The target is an S1 motif domain-containing protein from Bacteroidota.

Target sequence: MEDRDKLLKWERFCGRLRVGDRVTGRVFKHEPYGVYVDIGEDFYGIVLVPMIRKEPRIRVEEYPAIGSSVTAVILAFSPNREMEYSYVSLSMKDIDG

Starting nanobody, numbered sequentially along the chain: QVQLQESGGGLVQAGGSLRLSCAASGNVSSIDAMGWYRQAPGKEREFVAGIIEDYLIYADSVKGRFTISRDNAKNTVYLQMNSLKPEDTAVYYCAAIEFPLGRSYWGQGTQVTVSS

The two are predicted to dock like this:
């Protein structure tokens, strides 16, 4: 029952957005491999280290601050078939227009 | 599914060196990041070092002493630990992150004990 609700929310979310779309969110967690971004839904975004900044190479001290607002481009939608967590892979380096 | 097998732990005197290995097997093509964490008794698990693509990332407490490296042909990550201190005593865990994020994989841990 809860799993079906999460799947429906996920499908509705993916129906509104596409790979390549811009999203805005707030950084809420740092990991050595990247940062997690709250994008205003029940689903998380993640930006891996290589996707935070193209040049110069980013250092851990330079990760976007927790609580800061960031804009990113959707790289992939990652449904969790086991219904634990679905997330969106994001890039902050591909947002130049 | 990914399986991680650690090796190389042991007892060493302060100032000594150890090299840990972590071999990944199974569906390894889904792994975008690998690294090492450690946990001392009564403490939270903490990041030690990691590799994502060609990025090498170190905790401040180990910079200059530990070196992480990868052998892509063997799907194996190494942690060379030099100038070991008693504070480095911990169970060291290999970790891998399946991207897109949904799973992390952990080895069983290998004990490193550094005596004064």
């Amino acid at each position: 029952m809860e799993d079906r609700d999460k799947l429906l929310k996920w499908e509705r979310f993916c129906g509104r957005l596409r790979v390549g779309d811009r999203v805005t969110g707030r950084v809420f967690k740092h990991e050595p491999y990247g940062v997690y971004v709250d994008i205003g839904e029940d689903f998380y975004g993640i930006v891996l280290v290589p996707m935070i900044r193209k040049e110069p190479r980013i250092r851990v001290e330079e990760y976007p601050a927790i609580g800061s607002s960031v804009t990113a481009v959707i790289l992939a939608f990652s449904p969790n078939r086991e219904m634990e967590y679905s997330y969106v892979s994001l890039s902050m380096k591909d947002i130049d227009g | 599914q990914v399986q991680l097998q650690e090796s190389g732990g042991g007892l060493v005197q302060a100032g000594g060196s150890l090299r840990l290995s972590c071999a990944a097997s199974g569906n390894v093509s889904s792994i975008d990041a690998m690294g090492w964490y450690r946990q001392a008794p009564g403490k939270e698990r903490e990041f030690v070092a990691g590799i994502i693509e060609d990025y090498l990332i170190y905790a401040d407490s180990v910079k200059g002493r530990f070196t992480i490296s990868r052998d892509n042909a063997k799907n194996t990550v190494y942690l060379q630990m030099n100038s070991l201190k008693p504070e480095d005593t911990a169970v060291y865990y290999c970790a891998a992150i399946e991207f897109p994020l949904g799973r992390s994989y952990w080895g069983q841990g290998t004990q490193v004990t550094v005596s004064s």

All structures and binding changes described here are computed predictions, not experimental observations.

How does L56E, in the binder's CDR2 loop, affect the bound state?

Result: Its predicted stability is about the same. A hydrophobic leucine becomes a charged glutamate, but neither version settles into a reliable pose, so there are no contacts to compare. The starting design remains the template, the sequence on which variants are built.

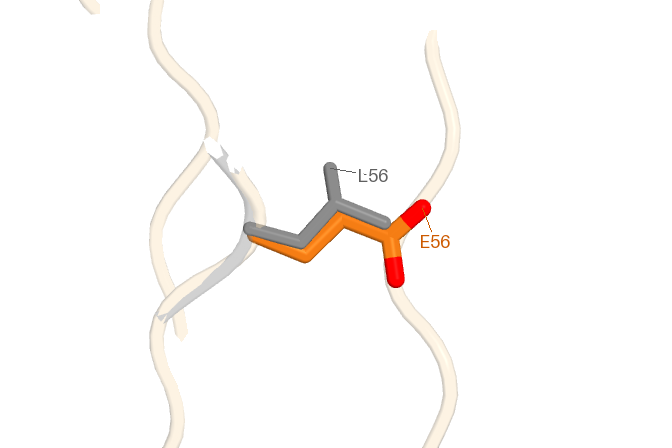
L56E is shown with the old binder laid onto the new pose, the old side chain gray and the new one orange; target residues, blue in close-ups, are too distant to be drawn here. Each close-up shows one of several predicted models, with close polar atoms joined by dashes; the text follows the consensus of the predictions, so the two can differ.

Is the I52S variant worth pursuing for binding?

Result: No, it is predicted to bind worse. Serine removes hydrophobic bulk from CDR2, but with the binder's placement uncertain before and after, the loss cannot be traced to a contact.

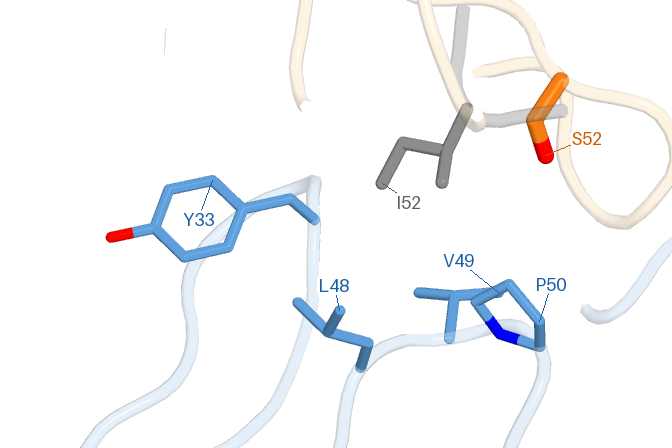
I52S is shown with target residues Y33, L48, V49 and P50.

What about Y55E+L101I for the binder: is it worth it?

Result: Probably not; binding is predicted to fall. CDR2 trades an aromatic ring for an acid, while a leucine in CDR3 becomes its beta-branched isomer. There is no dependable pose, and the two effects cannot be separated.

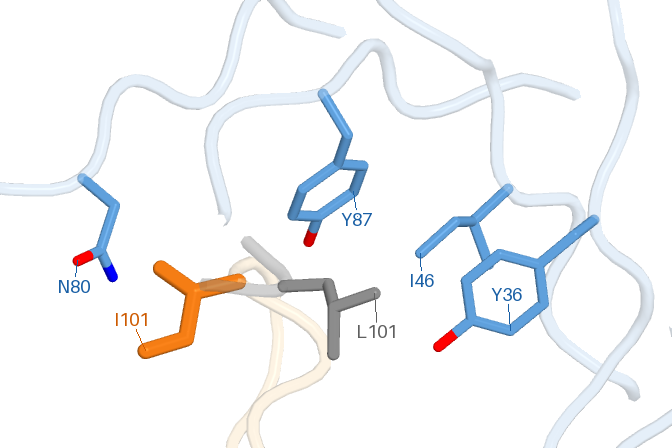
L101I is shown with target residues Y36, I46, N80 and Y87.

Does Y55L+F99R retain, exceed or fall short of the template's binding?

Result: It falls short in the prediction. CDR2 and CDR3 each lose an aromatic ring, and CDR3 gains a positive charge. The docking remains too uncertain to show which change matters.

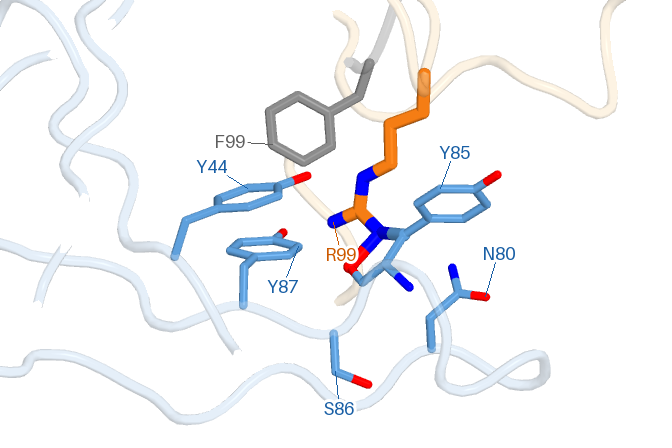
F99R is shown near target residues Y44, N80, Y85, S86 and Y87, with the old binder laid onto the new pose.

How would you characterise the impact of Y55R+P100V on the bound state?

Result: The modelled bound state is destabilised. Arginine adds charge to CDR2, and replacing proline may make CDR3 more flexible, but no trustworthy contacts support either as the cause.

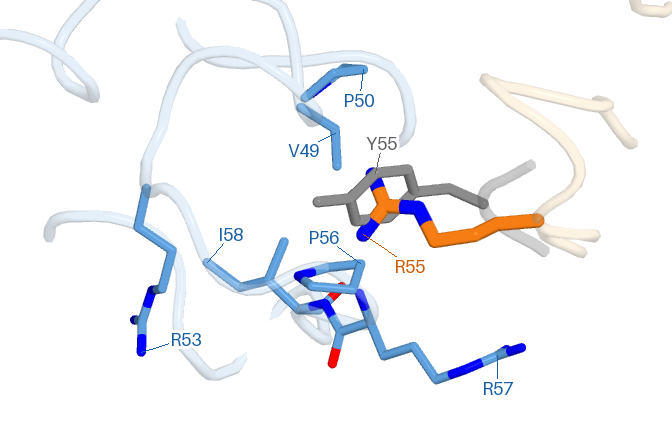
Y55R is shown with target residues V49, P50, R53, P56, R57 and I58.

Is F99D+G102A worth pursuing?

Result: No, weaker binding is expected. Both substitutions lie in CDR3, where an acid replaces a hydrophobic ring and alanine restricts a flexible glycine position. The binder still lacks a well-defined pose to explain the decline.

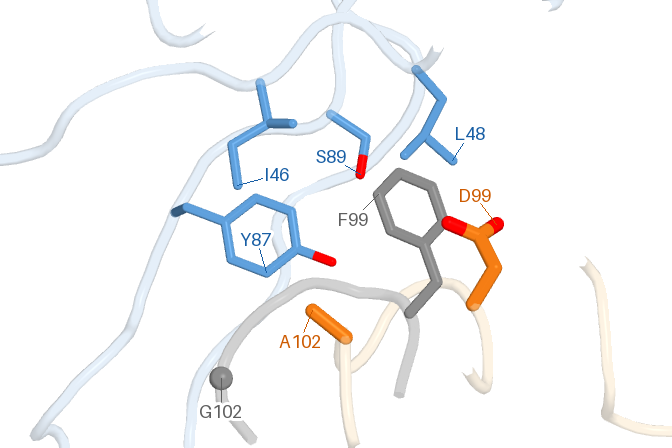
F99D+G102A is shown with target residues I46, L48, Y87 and S89.

Would E98S be a useful change to the binder?

Result: Probably not; the prediction is a drop in binding. This substitution shortens a CDR3 side chain and removes its negative charge. Neither residue can be assigned a partner on the target, so the reason stays open.

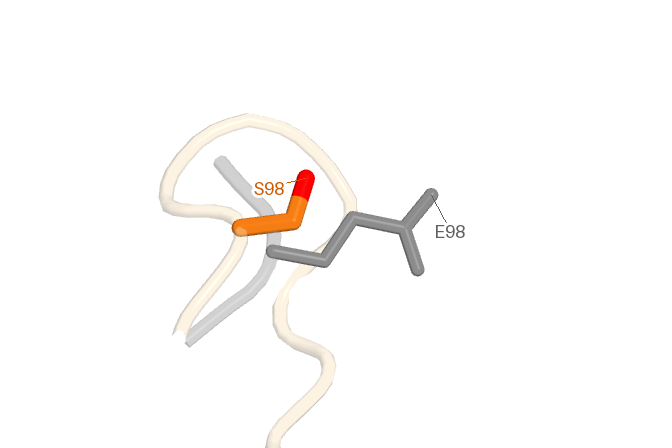
E98S is shown with the old binder laid onto the new pose and no target residue near enough to draw.

Does L56E+I57Y match, exceed or fall short of the template's binding?

Result: It far exceeds it in predicted binding, and a credible pose emerges where there was none. In CDR2, the binder's new Y57 rests against target P32, Y33 and V49, a patch of rings and hydrocarbon well suited to an aromatic side chain. Binder E56 makes a backbone hydrogen bond to target R57. Since L56E alone changes little, the tyrosine probably drives the gain, though it may need the glutamate beside it. Both substitutions enter the template.

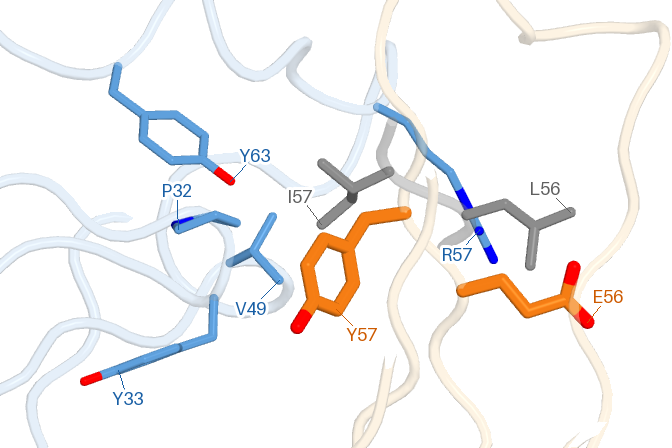
L56E+I57Y is shown with target residues P32, Y33, V49, R57 and Y63.

What does Y55H do to the bound state?

Result: It is predicted to destabilise it. In the template, binder Y55 lies against target V49, P50 and R57; with histidine, the pose becomes uncertain again. A smaller, more polar ring is plausibly a poorer partner for the nonpolar valine and proline.

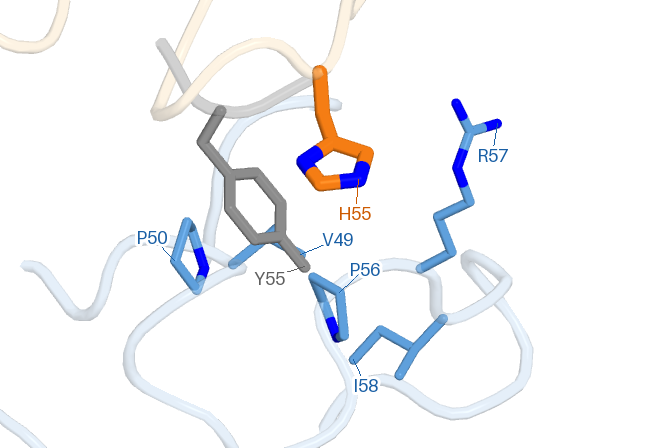
Y55H is shown with target residues V49, P50, P56, R57 and I58.

Is I97V, in CDR3, worth pursuing for binding?

Result: No, it is computed to bind worse. Binder I97 touches target Y33, whereas the shorter valine finds no lasting partner. CDR2 is affected too: binder Y55 loses its packing with target V49 and R57, and binder E56 loses its hydrogen bond to that arginine. Binder K63 also comes up against target R59, bringing like charges together. The decline may reflect this wider disturbance more than the one missing CDR3 contact.

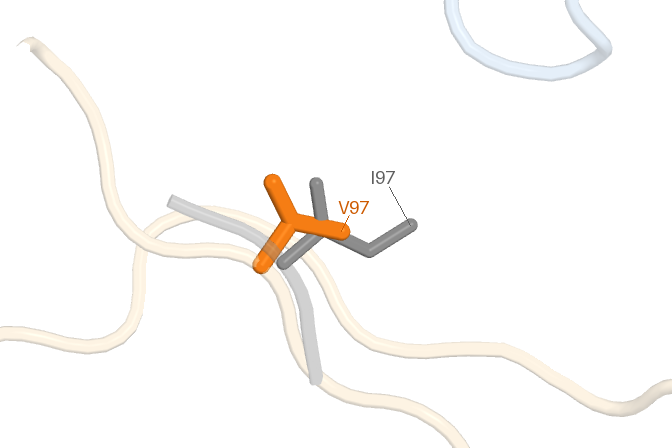
I97V is shown with the old binder laid onto the new pose and no target residue within drawing distance.

How about L101V: is it worth making?

Result: Not for binding; little change is expected. Binder L101 contacts target K29, Y36 and Y44, with a backbone hydrogen bond to Y36. Valine gives these up and leans on target Y85 instead, which suggests that this part of CDR3 has more than one acceptable resting place. The template keeps leucine.

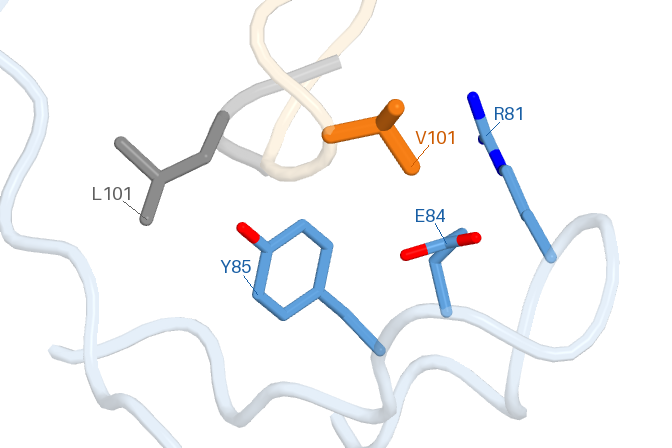
L101V is shown near target residues R81, E84 and Y85, with the old binder laid onto the new pose.

Does Y55F retain, exceed or fall short of the template's binding?

Result: It is predicted to exceed it, and becomes the new template. With the hydroxyl gone, the pose shifts, and the ring moves from target V49, P50 and R57 to target P50, E55 and P56. Binder I52 switches from target L48 to P50, and binder I97 leaves target Y33. Binder E56 exchanges its hydrogen bond to target R57 for packing against it, and pairs backbone to backbone with target P56. A wholly nonpolar ring may fit better against the two prolines, allowing the neighbouring backbones to line up.

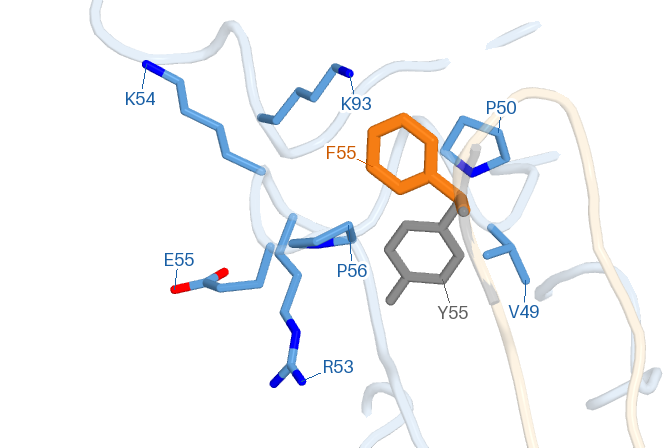
Y55F is shown among target residues including V49, P50, E55 and P56, with the old binder laid onto the new pose.

How does the bound state respond to Y58I+L101A?

Result: It is greatly destabilised in the prediction, and no reliable pose remains. In the template, binder Y58 in CDR2 forms main-chain hydrogen bonds with target I58 and V60, while binder L101 now only grazes target Y36 and M83. That makes Y58I the likelier cause, although it is not tested alone. Isoleucine has the same backbone groups, so any effect on those bonds would be indirect.

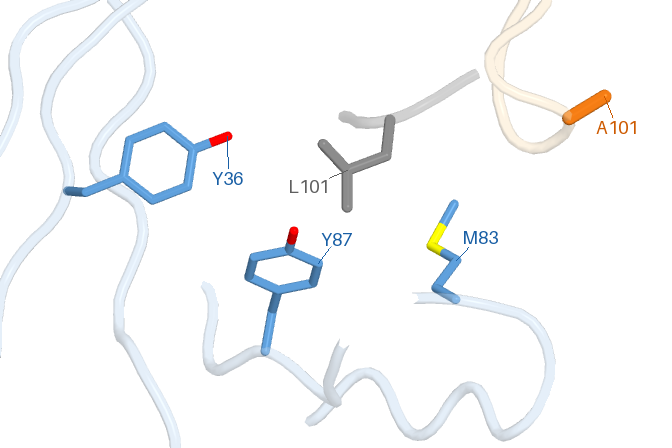
L101A is shown near target residues Y36, M83 and Y87, with the variant laid onto the earlier design's pose.

Is the Y57P variant worth pursuing?

Result: No, its predicted binding is far worse. The binder loses the tyrosine that covers target P32, Y33 and V49, and can no longer be placed with confidence. Proline also constrains the backbone, which could upset the hydrogen bonds made by binder residues 56 and 58 on either side.

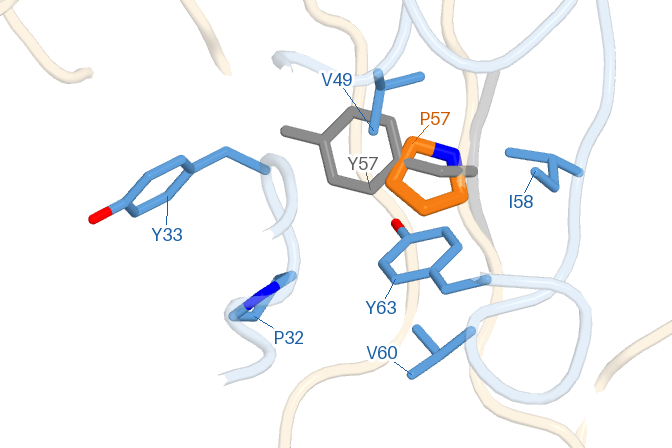
Y57P is shown near target residues P32, Y33, V49, I58, V60 and Y63, with the variant laid onto the earlier design's pose.

What about F99L in CDR3: is it worth it?

Result: Probably, yes. A gain in binding is predicted, and the substitution joins the template. Binder F99 contacts target Y33 and L48. Leucine keeps only the contact with Y33, but the adjacent binder P100 gains a backbone hydrogen bond to that same tyrosine. The smaller hydrophobic side chain may give the loop room to form this bond.

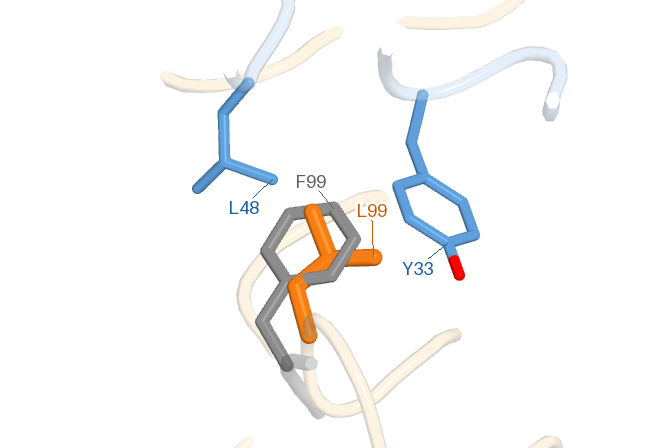
F99L is shown with target residues Y33 and L48.

Does F55Y+Y58F keep, exceed or fall short of the template's binding?

Result: Its computed binding falls short. The pose shifts, and the restored binder Y55 returns to target V49, P50 and R57. Binder E56 regains its earlier hydrogen bond to target R57, but loses its salt bridge and packing there, along with its backbone pairing to target P56. Binder residue 58, now phenylalanine, no longer bonds to target I58 and V60. Much of this reverses the effects of Y55F, which points to the hydroxyl at position 55, though Y58F may contribute.

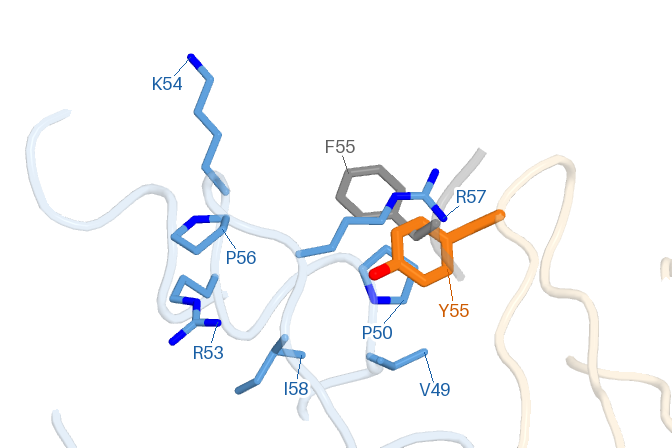
F55Y is shown with target residues V49, P50, R53, K54, P56, R57 and I58.

What is the impact of Y57I on the bound state?

Result: The modelled bound state is strongly destabilised. Isoleucine, the starting residue here, still reaches target V49 and adds target I58, but leaves target P32 and Y33. Binder D60 also loses its hydrogen bond to the backbone of target E61. New packing by binder E53, F55 and Y58 does not make up the difference. Because binder E56 stays in the sequence, this reversal isolates the value of the tyrosine, probably its reach to the two target rings.

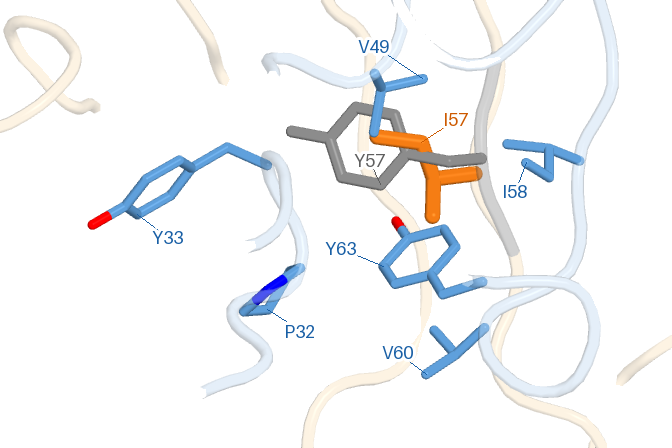
Y57I is shown with target residues P32, Y33, V49, I58, V60 and Y63.

Which design comes out best overall?

It is the nanobody carrying Y55F+L56E+I57Y+F99L. It is predicted to bind far better than the starting design, and its interface is modelled with moderate confidence.

Final sequence: QVQLQESGGGLVQAGGSLRLSCAASGNVSSIDAMGWYRQAPGKEREFVAGIIEDFEYYADSVKGRFTISRDNAKNTVYLQMNSLKPEDTAVYYCAAIELPLGRSYWGQGTQVTVSS

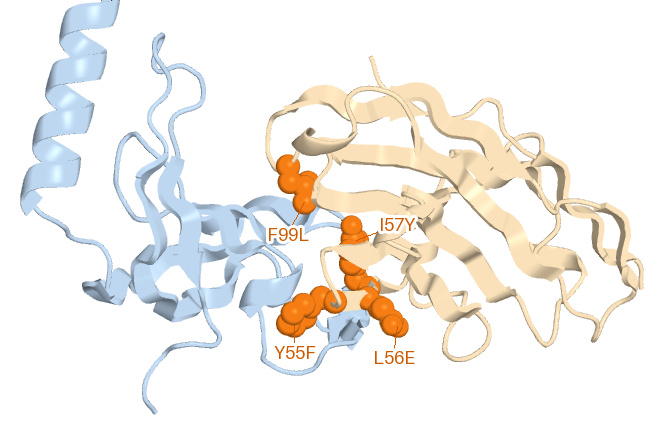
The whole final complex is shown with the target pale blue, the binder pale orange and the side chains that differ from the start as orange spheres.

What does this target want from a binder?

The predictions favor an interface built around binder positions 55 to 58 in CDR2. The clearest preference is for tyrosine at 57, against target P32, Y33 and V49. At 55, phenylalanine sits against target P50 and P56 and fares better than the more polar tyrosine or histidine. Binder E56 and Y58 pair their backbones with target P56, I58 and V60. Binder E56 and the framework residue D60 also form salt bridges with target R57 and R59, respectively, although the acid at 56 brings no predicted gain alone.

Around that core, the predictions favor hydrophobic support. Binder I52 meets target P50, and the untested framework residue F47 meets target P32 and V60. In CDR3, leucine is preferred to phenylalanine at 99, beside target Y33, while binder P100 rests on target I46 and Y87. Binder L101 lies against target Y85 and Y87, and valine is tolerated there in an earlier template.

The changes to avoid most are proline or isoleucine at binder position 57 and the Y58I+L101A pair. Trimming binder I52, I97 or E98 also lowers predicted binding where it is tried. So does every variant with a charge at 55 or 99, though each of those carries a second substitution that may share the blame.